# Editing a nanobody against a pyruvate/ketoisovalerate oxidoreductase domain

The target is a pyruvate/ketoisovalerate oxidoreductase catalytic domain-containing protein from the PVC group.

Target sequence: MSNVTNVKFAGLGGQGILTCTDILGRVVFDLGNDVKKAEVHGMSQRGGAITSDLRYGEKVLSPMIPVGAADYLVVLGDDQIDVNKHHMKAGGILVKPSDFDADKLSNKRTLNVALLGALSKHMDFTVEQWMDAIRAQFPERLVDVNEQAFLLGRGEGAD

Starting nanobody, numbered sequentially along the chain: EVQLVESGGGLVQPGGSLRLSCAASGFTFSDYGLSWVRQAPGKGLEWIGRIYGSGLTYYNPSLQSLVTISRDNSKNTLYLQMNSLRAEDTATYYCARGGGYRGLDAEYWGQGTTVTVSS

The two are predicted to dock like this:
Amino acid sequence: MSNVTNVKFAGLGGQGILTCTDILGRVVFDLGNDVKKAEVHGMSQRGGAITSDLRYGEKVLSPMIPVGAADYLVVLGDDQIDVNKHHMKAGGILVKPSDFDADKLSNKRTLNVALLGALSKHMDFTVEQWMDAIRAQFPERLVDVNEQAFLLGRGEGAD
Amino acid sequence: EVQLVESGGGLVQPGGSLRLSCAASGFTFSDYGLSWVRQAPGKGLEWIGRIYGSGLTYYNPSLQSLVTISRDNSKNTLYLQMNSLRAEDTATYYCARGGGYRGLDAEYWGQGTTVTVSS
């Protein structure tokens, strides 16, 4: 069985999709995985559809996820599900903003990190490993709001 | 200049309760998460928990039932409530700003306040 995990992030330009693949990429790379990433832009460059692929495992031979091979599909808006669901393998896991109460985000620009929080429930990485990657990604003044977003998306500490 | 000053330590009997305070200055308190960390004599640092500017808290699972972290943003003060204290809770207690969510690599530390649990 392949030991390569395929994660596809999908949304629109300006939603911080590359930040998501950078954070997850750091988590899995620090744990010793081979990692490859690919970004695909839609037909329009202004606010157009964008996907970012992250593949990790013992050995990753190419950066692009084959159609229908995504183990995880993370959409940055519920309106992106239908146009992207064909990327997900049978039995794959869909992560979307409606999986958590996104209205509770203190900063709506942290939706991307909140979606990583929701994704993290399906992965075997510790909260500490995710938080180390988040801290490495952001200047100190932005760490607090992104850690809160991650925890909100994960459903921990919300109570 | 960032300053963190702990207080409220002292001698307490086993089974007792104690509330520690951390007075903060030199930064916009409500913008930052803060951590409590302790160090028992001869031991390494142990993370207790973290509170975010919003009041959201996250605790070391092994201590979660024994402690409560709170903050008063109007007084720039962080609190640690400890209950049912045992000899193993004897330590110097620090508040810290910065670092990751555990705060063990924090840039700013207070001087600490010592809690001794002894009959």

All structures and outcomes here are computed predictions, and none has been checked by experiment.

## 1. R102A

The edit trims the binder's Arg102, in CDR3, to alanine. The starting design is the first baseline, and it has no reliable pose from which to read contacts.

Taken alone, R102A is predicted to bind less tightly than the baseline and is dropped. The mutant also lacks a reliable pose, so the value of the positive charge can only be guessed.

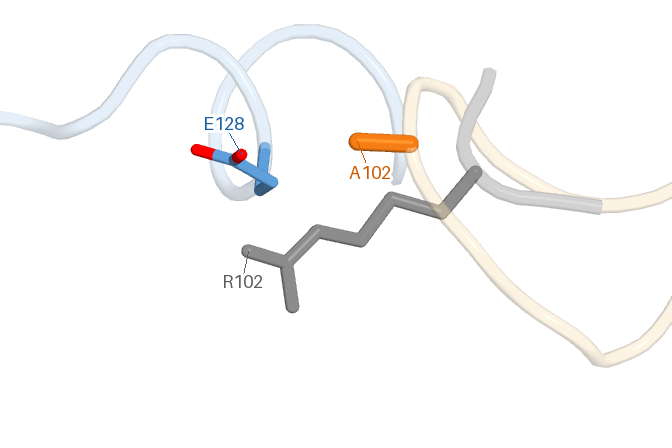
R102A is shown with target Glu128, with the old side chain gray, the new one orange and the target blue. The close-ups each come from a single predicted structure, whose polar contacts are dashed; the description keeps to bonds found in a majority of the models.

## 2. G99E

Gly99 in the binder's CDR3, whose contacts are likewise uncertain, becomes glutamate.

The binder bearing G99E is expected to hold the target less well, so glycine stays. No dependable placement emerges to show whether charge, bulk or lost flexibility is responsible.

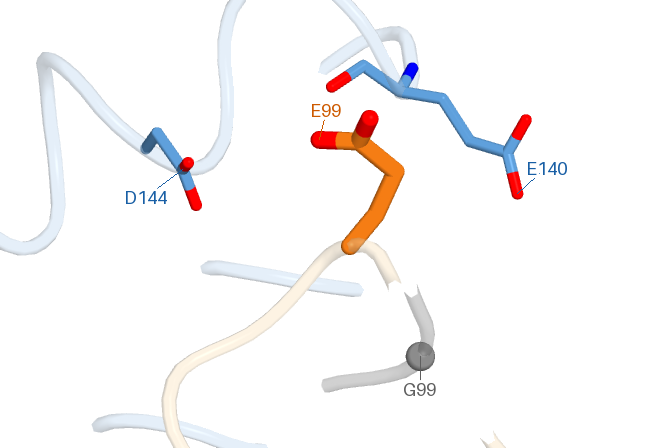
G99E is shown with target Glu140 and Asp144, with the old binder laid onto the new pose.

## 3. L56R

Arginine replaces the binder's Leu56, a CDR2 residue with no assignable partners in the baseline.

The edit seems to hurt predicted binding and is discarded. The pose remains unresolved, leaving no contacts to explain the result.

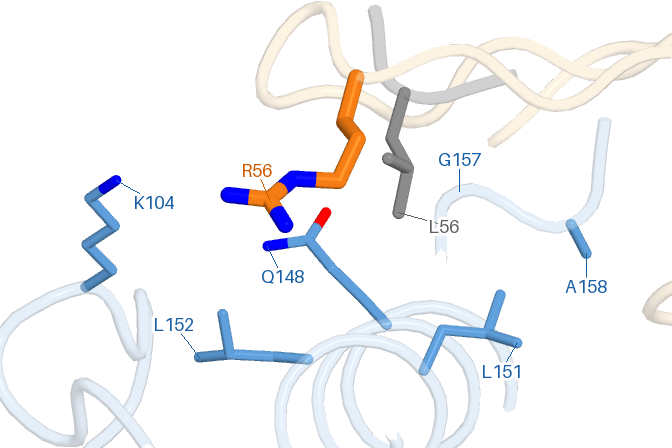
L56R is shown with target Lys104, Gln148, Leu151, Leu152, Gly157 and Ala158.

## 4. S54A

This edit removes the hydroxyl from Ser54 in CDR2 of the still unplaced binder.

On its own, S54A is predicted to tighten binding, and the mutant becomes the baseline. A credible pose now appears, with Ala54 just grazing target Ser106 and Gln148. Such light contact hardly explains the gain, which may instead reflect how the loop settles.

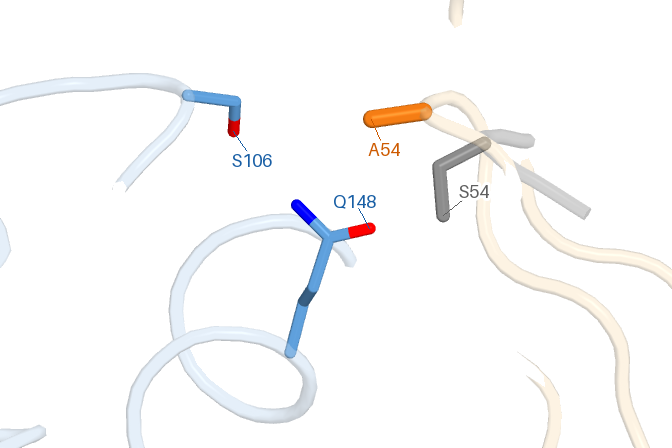
S54A is shown with target Ser106 and Gln148.

## 5. A54R+L56R

Arginines replace the binder's Ala54, which grazes target Ser106 and Gln148, and its Leu56, which rests against target Gln148, Leu151, Gly157 and Ala158.

The binder bearing both is modelled to stick far worse, and the baseline stands. The pose becomes uncertain again. Long, charged side chains may fit poorly around the nonpolar target Leu151, though the share of each edit is unknown.

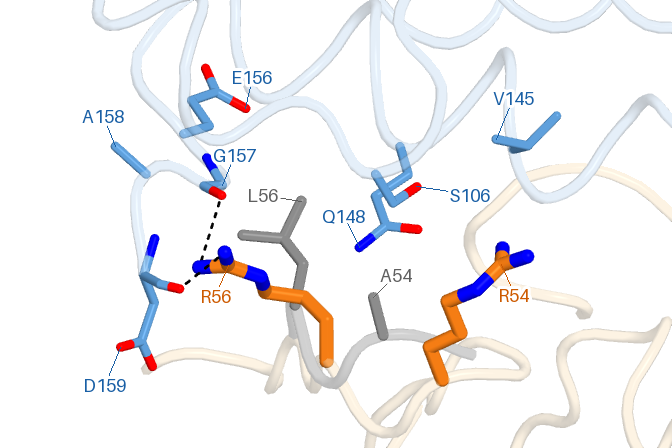
A54R+L56R is shown with target Ser106, Val145, Gln148 and Glu156 through Asp159.

## 6. G33N+G53S

The binder's Gly33 in CDR1 becomes asparagine and its Gly53 in CDR2 becomes serine. Both glycines hydrogen-bond through their backbones to target Asp144.

The pair appears to damage predicted binding severely and is rejected. The mutant has no trustworthy pose. Added side chains could keep the backbone from approaching the carboxylate, although either edit alone might be responsible.

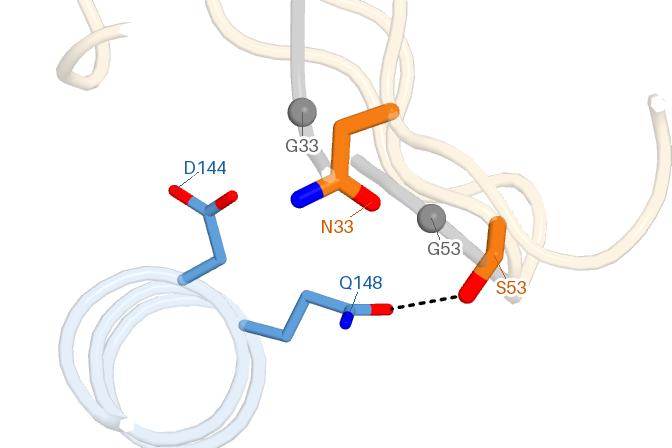
G33N+G53S is shown with target Asp144 and Gln148.

## 7. G100K+Y101F

In the binder's CDR3, Gly100 becomes lysine and Tyr101 becomes phenylalanine. The glycine brushes target Arg135, while the tyrosine lies against target Glu128 and Met131.

Together, these edits are predicted to give tighter binding, and both enter the baseline. Phe101 keeps the ring's partners and adds target Val127, while Lys100 only skims target Asp132 and Arg135. The gain comes despite lost hydrogen bonds from binder Gly53 to target Asp144 and from binder Thr57 to target Ala158. A ring without a hydroxyl may suit the valine and methionine better, but neither edit is tested separately.

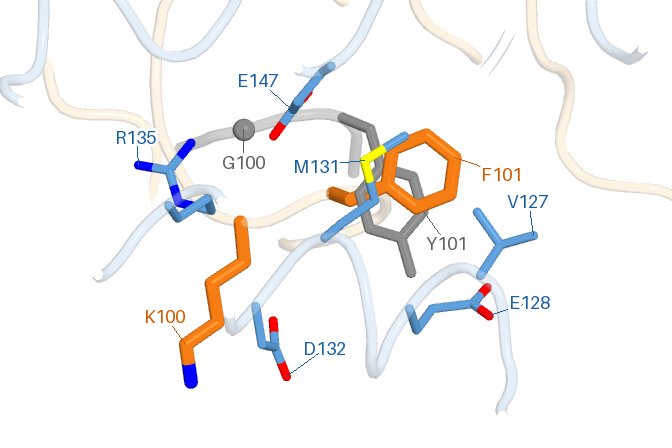
G100K+Y101F is shown with target Val127, Glu128, Met131, Asp132, Arg135 and Glu147.

## 8. Y32D+L56S

Aspartate replaces binder Tyr32 in CDR1, which lightly touches target Glu140, Arg141 and Asp144. Serine replaces binder Leu56, which sits on target Gln148, Leu151, Gly157 and Ala158.

The binder carrying this pair is expected to adhere less well, and neither edit is kept. Asp32 puts a negative charge near target Asp144, and Ser56 retains only a faint contact with target Gln148. Binder Tyr58 now leans on target Leu151, but binder Arg97 loses its salt bridge to target Glu140. Repulsion and lost packing may both contribute.

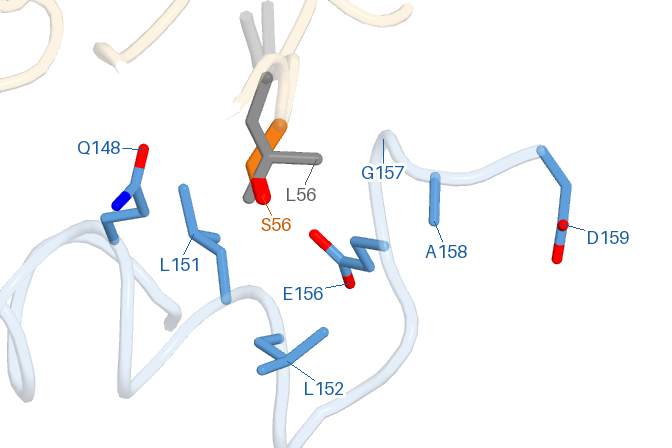
L56S is shown with target Gln148, Leu151, Leu152 and Glu156 through Asp159.

## 9. Y58V

Valine replaces Tyr58 in the binder's CDR2, where the ring makes glancing contact with target Val127 and Glu156.

The edit seems to help predicted binding greatly and joins the baseline. Val58 itself only brushes target Leu151 and Gly157. Elsewhere, binder Tyr32 settles against target Glu140, and backbone hydrogen bonds return from binder Gly53 to target Asp144 and from binder Thr57 to target Ala158. The smaller side chain probably acts indirectly, letting the binder seat more closely.

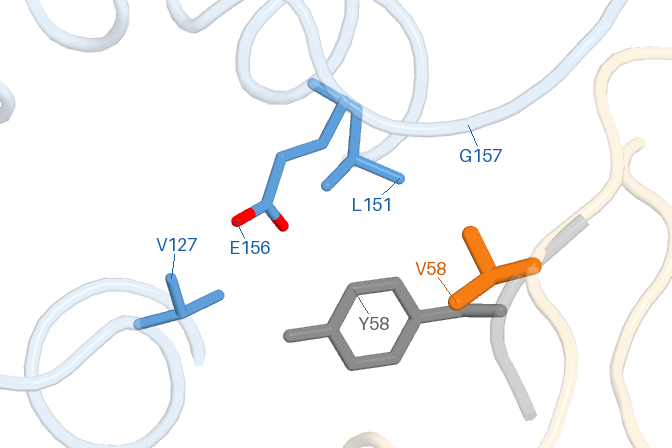
Y58V is shown with target Val127, Leu151, Glu156 and Gly157.

## 10. L56E

Binder Leu56, now nestled against target Gln148, Leu151 and Gly157, becomes glutamate.

By itself, L56E is predicted to bind far less tightly, so leucine remains. Glu56 scarcely reaches target Leu151. Binder Thr57 loses its hydrogen bonds to target Ala158, and binder Phe101 loses its packing with target Leu151. Alongside the arginine and serine mutants, this suggests that position 56 needs nonpolar bulk, since shielding a charge of either sign from water is costly.

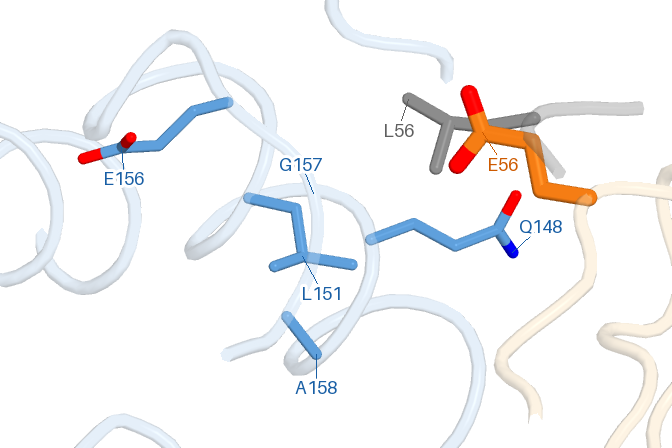
L56E is shown with target Gln148, Leu151, Glu156, Gly157 and Ala158.

## 11. V58Y+F101W

Binder Val58, in light contact with target Leu151 and Gly157, reverts to tyrosine. Binder Phe101, which covers target Val127, Glu128, Met131 and Leu151, becomes tryptophan.

The binder bearing these edits is computed to hold on far more weakly and is set aside. Trp101 keeps the same partners, and Tyr58 presses against target Leu151, Glu156 and Gly157. Yet the contacts that binder Tyr32, Gly53 and Thr57 gained with Y58V disappear. This reversal suggests that bulk at position 58 disturbs the wider fit, while the effect of tryptophan remains unresolved.

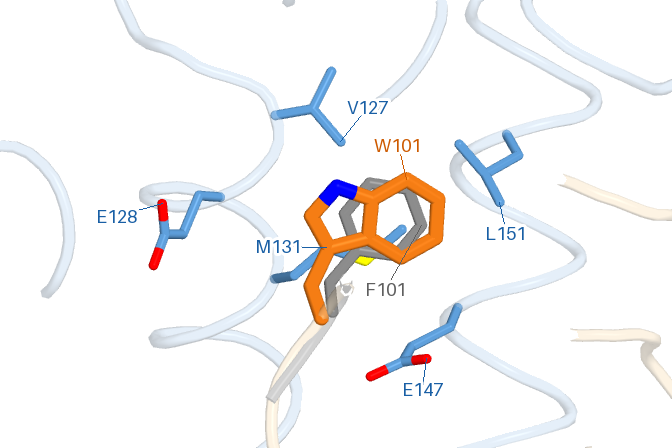
F101W is shown with target Val127, Glu128, Met131, Glu147 and Leu151.

## 12. Y32I

Isoleucine replaces binder Tyr32, which lies against target Glu140 and Arg141.

The edit appears to weaken predicted binding and is not retained. Ile32 gives up that packing and only grazes target Asp144. A shorter, branched side chain probably cannot span the surface that the flat ring covers.

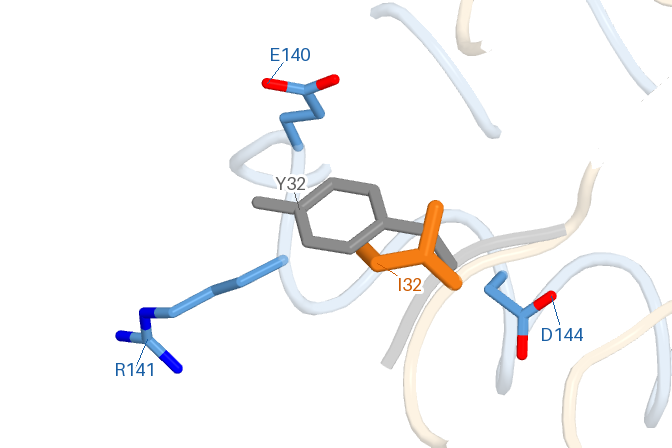
Y32I is shown with target Glu140, Arg141 and Asp144.

## 13. Y52E

Tyr52 in the binder's CDR2 becomes glutamate. The tyrosine lies along a target helix, contacting Asp144, Glu147, Gln148 and Leu151 and hydrogen-bonding to Glu147.

As a single edit, Y52E is predicted to loosen binding greatly, and the baseline is unchanged. The mutant cannot be placed with confidence. Losing the ring is a likely cause, perhaps compounded by repulsion from target Asp144 and Glu147.

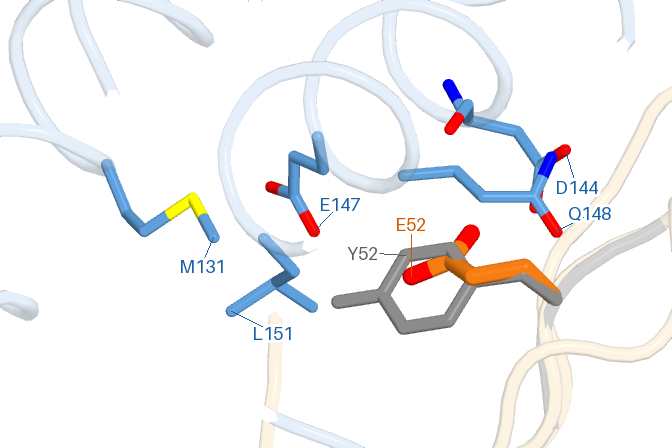
Y52E is laid onto the earlier design's pose and shown with target Met131, Asp144, Glu147, Gln148 and Leu151.

## 14. K100G+F101L

Binder Lys100, which now rests on target Arg135, reverts to glycine. Leucine replaces binder Phe101 over target Val127, Glu128, Met131 and Leu151.

The binder with both edits is expected to stick far worse and is discarded. Gly100 makes only marginal contact with target Arg135, and Leu101 packs against target Met131 alone. Binder Thr57 also loses its hydrogen bonds to target Ala158. The smaller residues probably cover too little surface, though their effects cannot be separated.

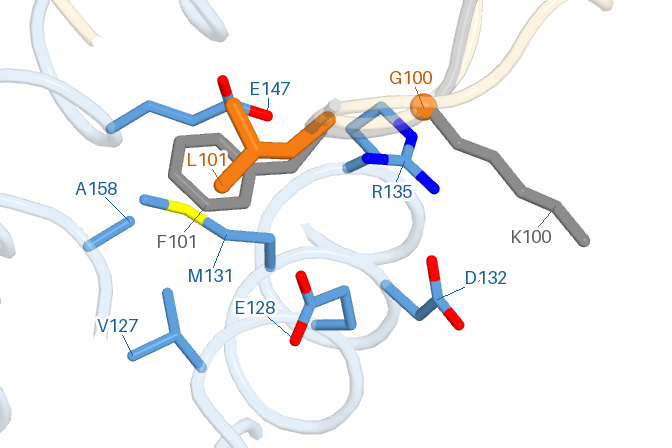
K100G+F101L is shown with target Val127, Glu128, Met131, Asp132, Arg135, Glu147 and Ala158.

## 15. Y52S

Serine replaces binder Tyr52, which contacts target Asp144, Glu147, Gln148 and Leu151 and hydrogen-bonds to Glu147.

The edit seems to harm predicted binding severely, so tyrosine stays. No reliable pose survives. Because neutral serine fails as glutamate does, the likely common cause is the loss of tyrosine's broad ring and the reach it gives its hydroxyl.

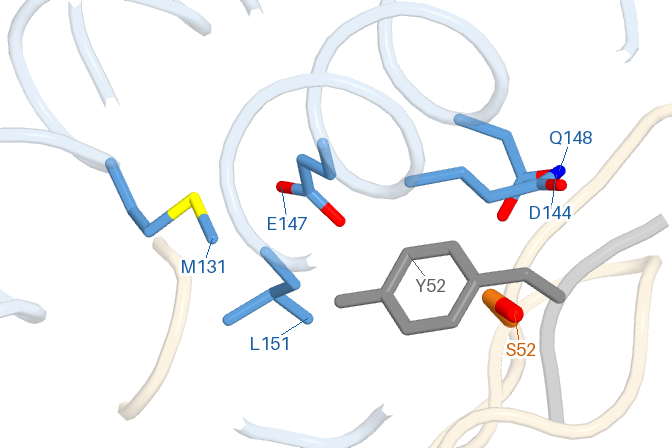
Y52S is shown with target Met131, Asp144, Glu147, Gln148 and Leu151.

## What the target wants from a binder

The best design carries S54A+Y58V+G100K+Y101F. It has a confidently modelled interface and is predicted to bind far better than the starting nanobody.

Final sequence: EVQLVESGGGLVQPGGSLRLSCAASGFTFSDYGLSWVRQAPGKGLEWIGRIYGAGLTVYNPSLQSLVTISRDNSKNTLYLQMNSLRAEDTATYYCARGGKFRGLDAEYWGQGTTVTVSS

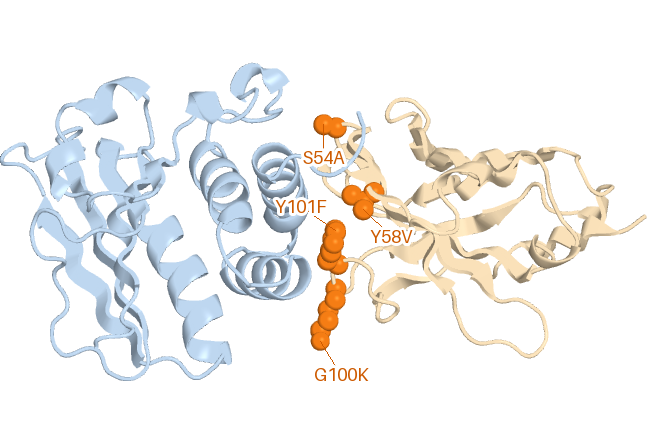
The whole final complex is shown with the target pale blue, the binder pale orange and the side chains that differ from the start as orange spheres.

The predictions favor aromatic and nonpolar side chains on the target's helices. Binder Tyr52 lies along the stretch from target Asp144 to Leu151 and hydrogen-bonds to Glu147, while binder Leu56 covers target Gln148, Leu151 and Gly157. Binder Phe101 spans target Val127, Glu128, Met131 and Leu151, and binder Tyr32 rests on target Glu140 and Arg141.

They also favor small residues where the backbone comes close. Binder Gly33 and Gly53 hydrogen-bond to target Asp144, and binder Thr57 bonds to the backbone of target Ala158. Nearby, alanine is preferred to serine at binder position 54, and valine to tyrosine at 58.

Basic residues in CDR3 complete the modelled interface. Binder Arg97 and Arg102 form salt bridges with target Glu140 and Glu128, respectively, which may explain the cost of R102A. Binder Lys100 packs against target Arg135. Binder Glu107 remains near the like-charged target Glu140, a possible liability that no mutant tests.

The predictions disfavor adding acidic residues against this largely acidic surface, putting either charge at binder position 56, restoring tyrosine at 58, or removing the rings at 32 and 52. On the evidence of paired edits only, they also disfavor enlarging the glycines at 33 and 53 or shrinking residues 100 and 101.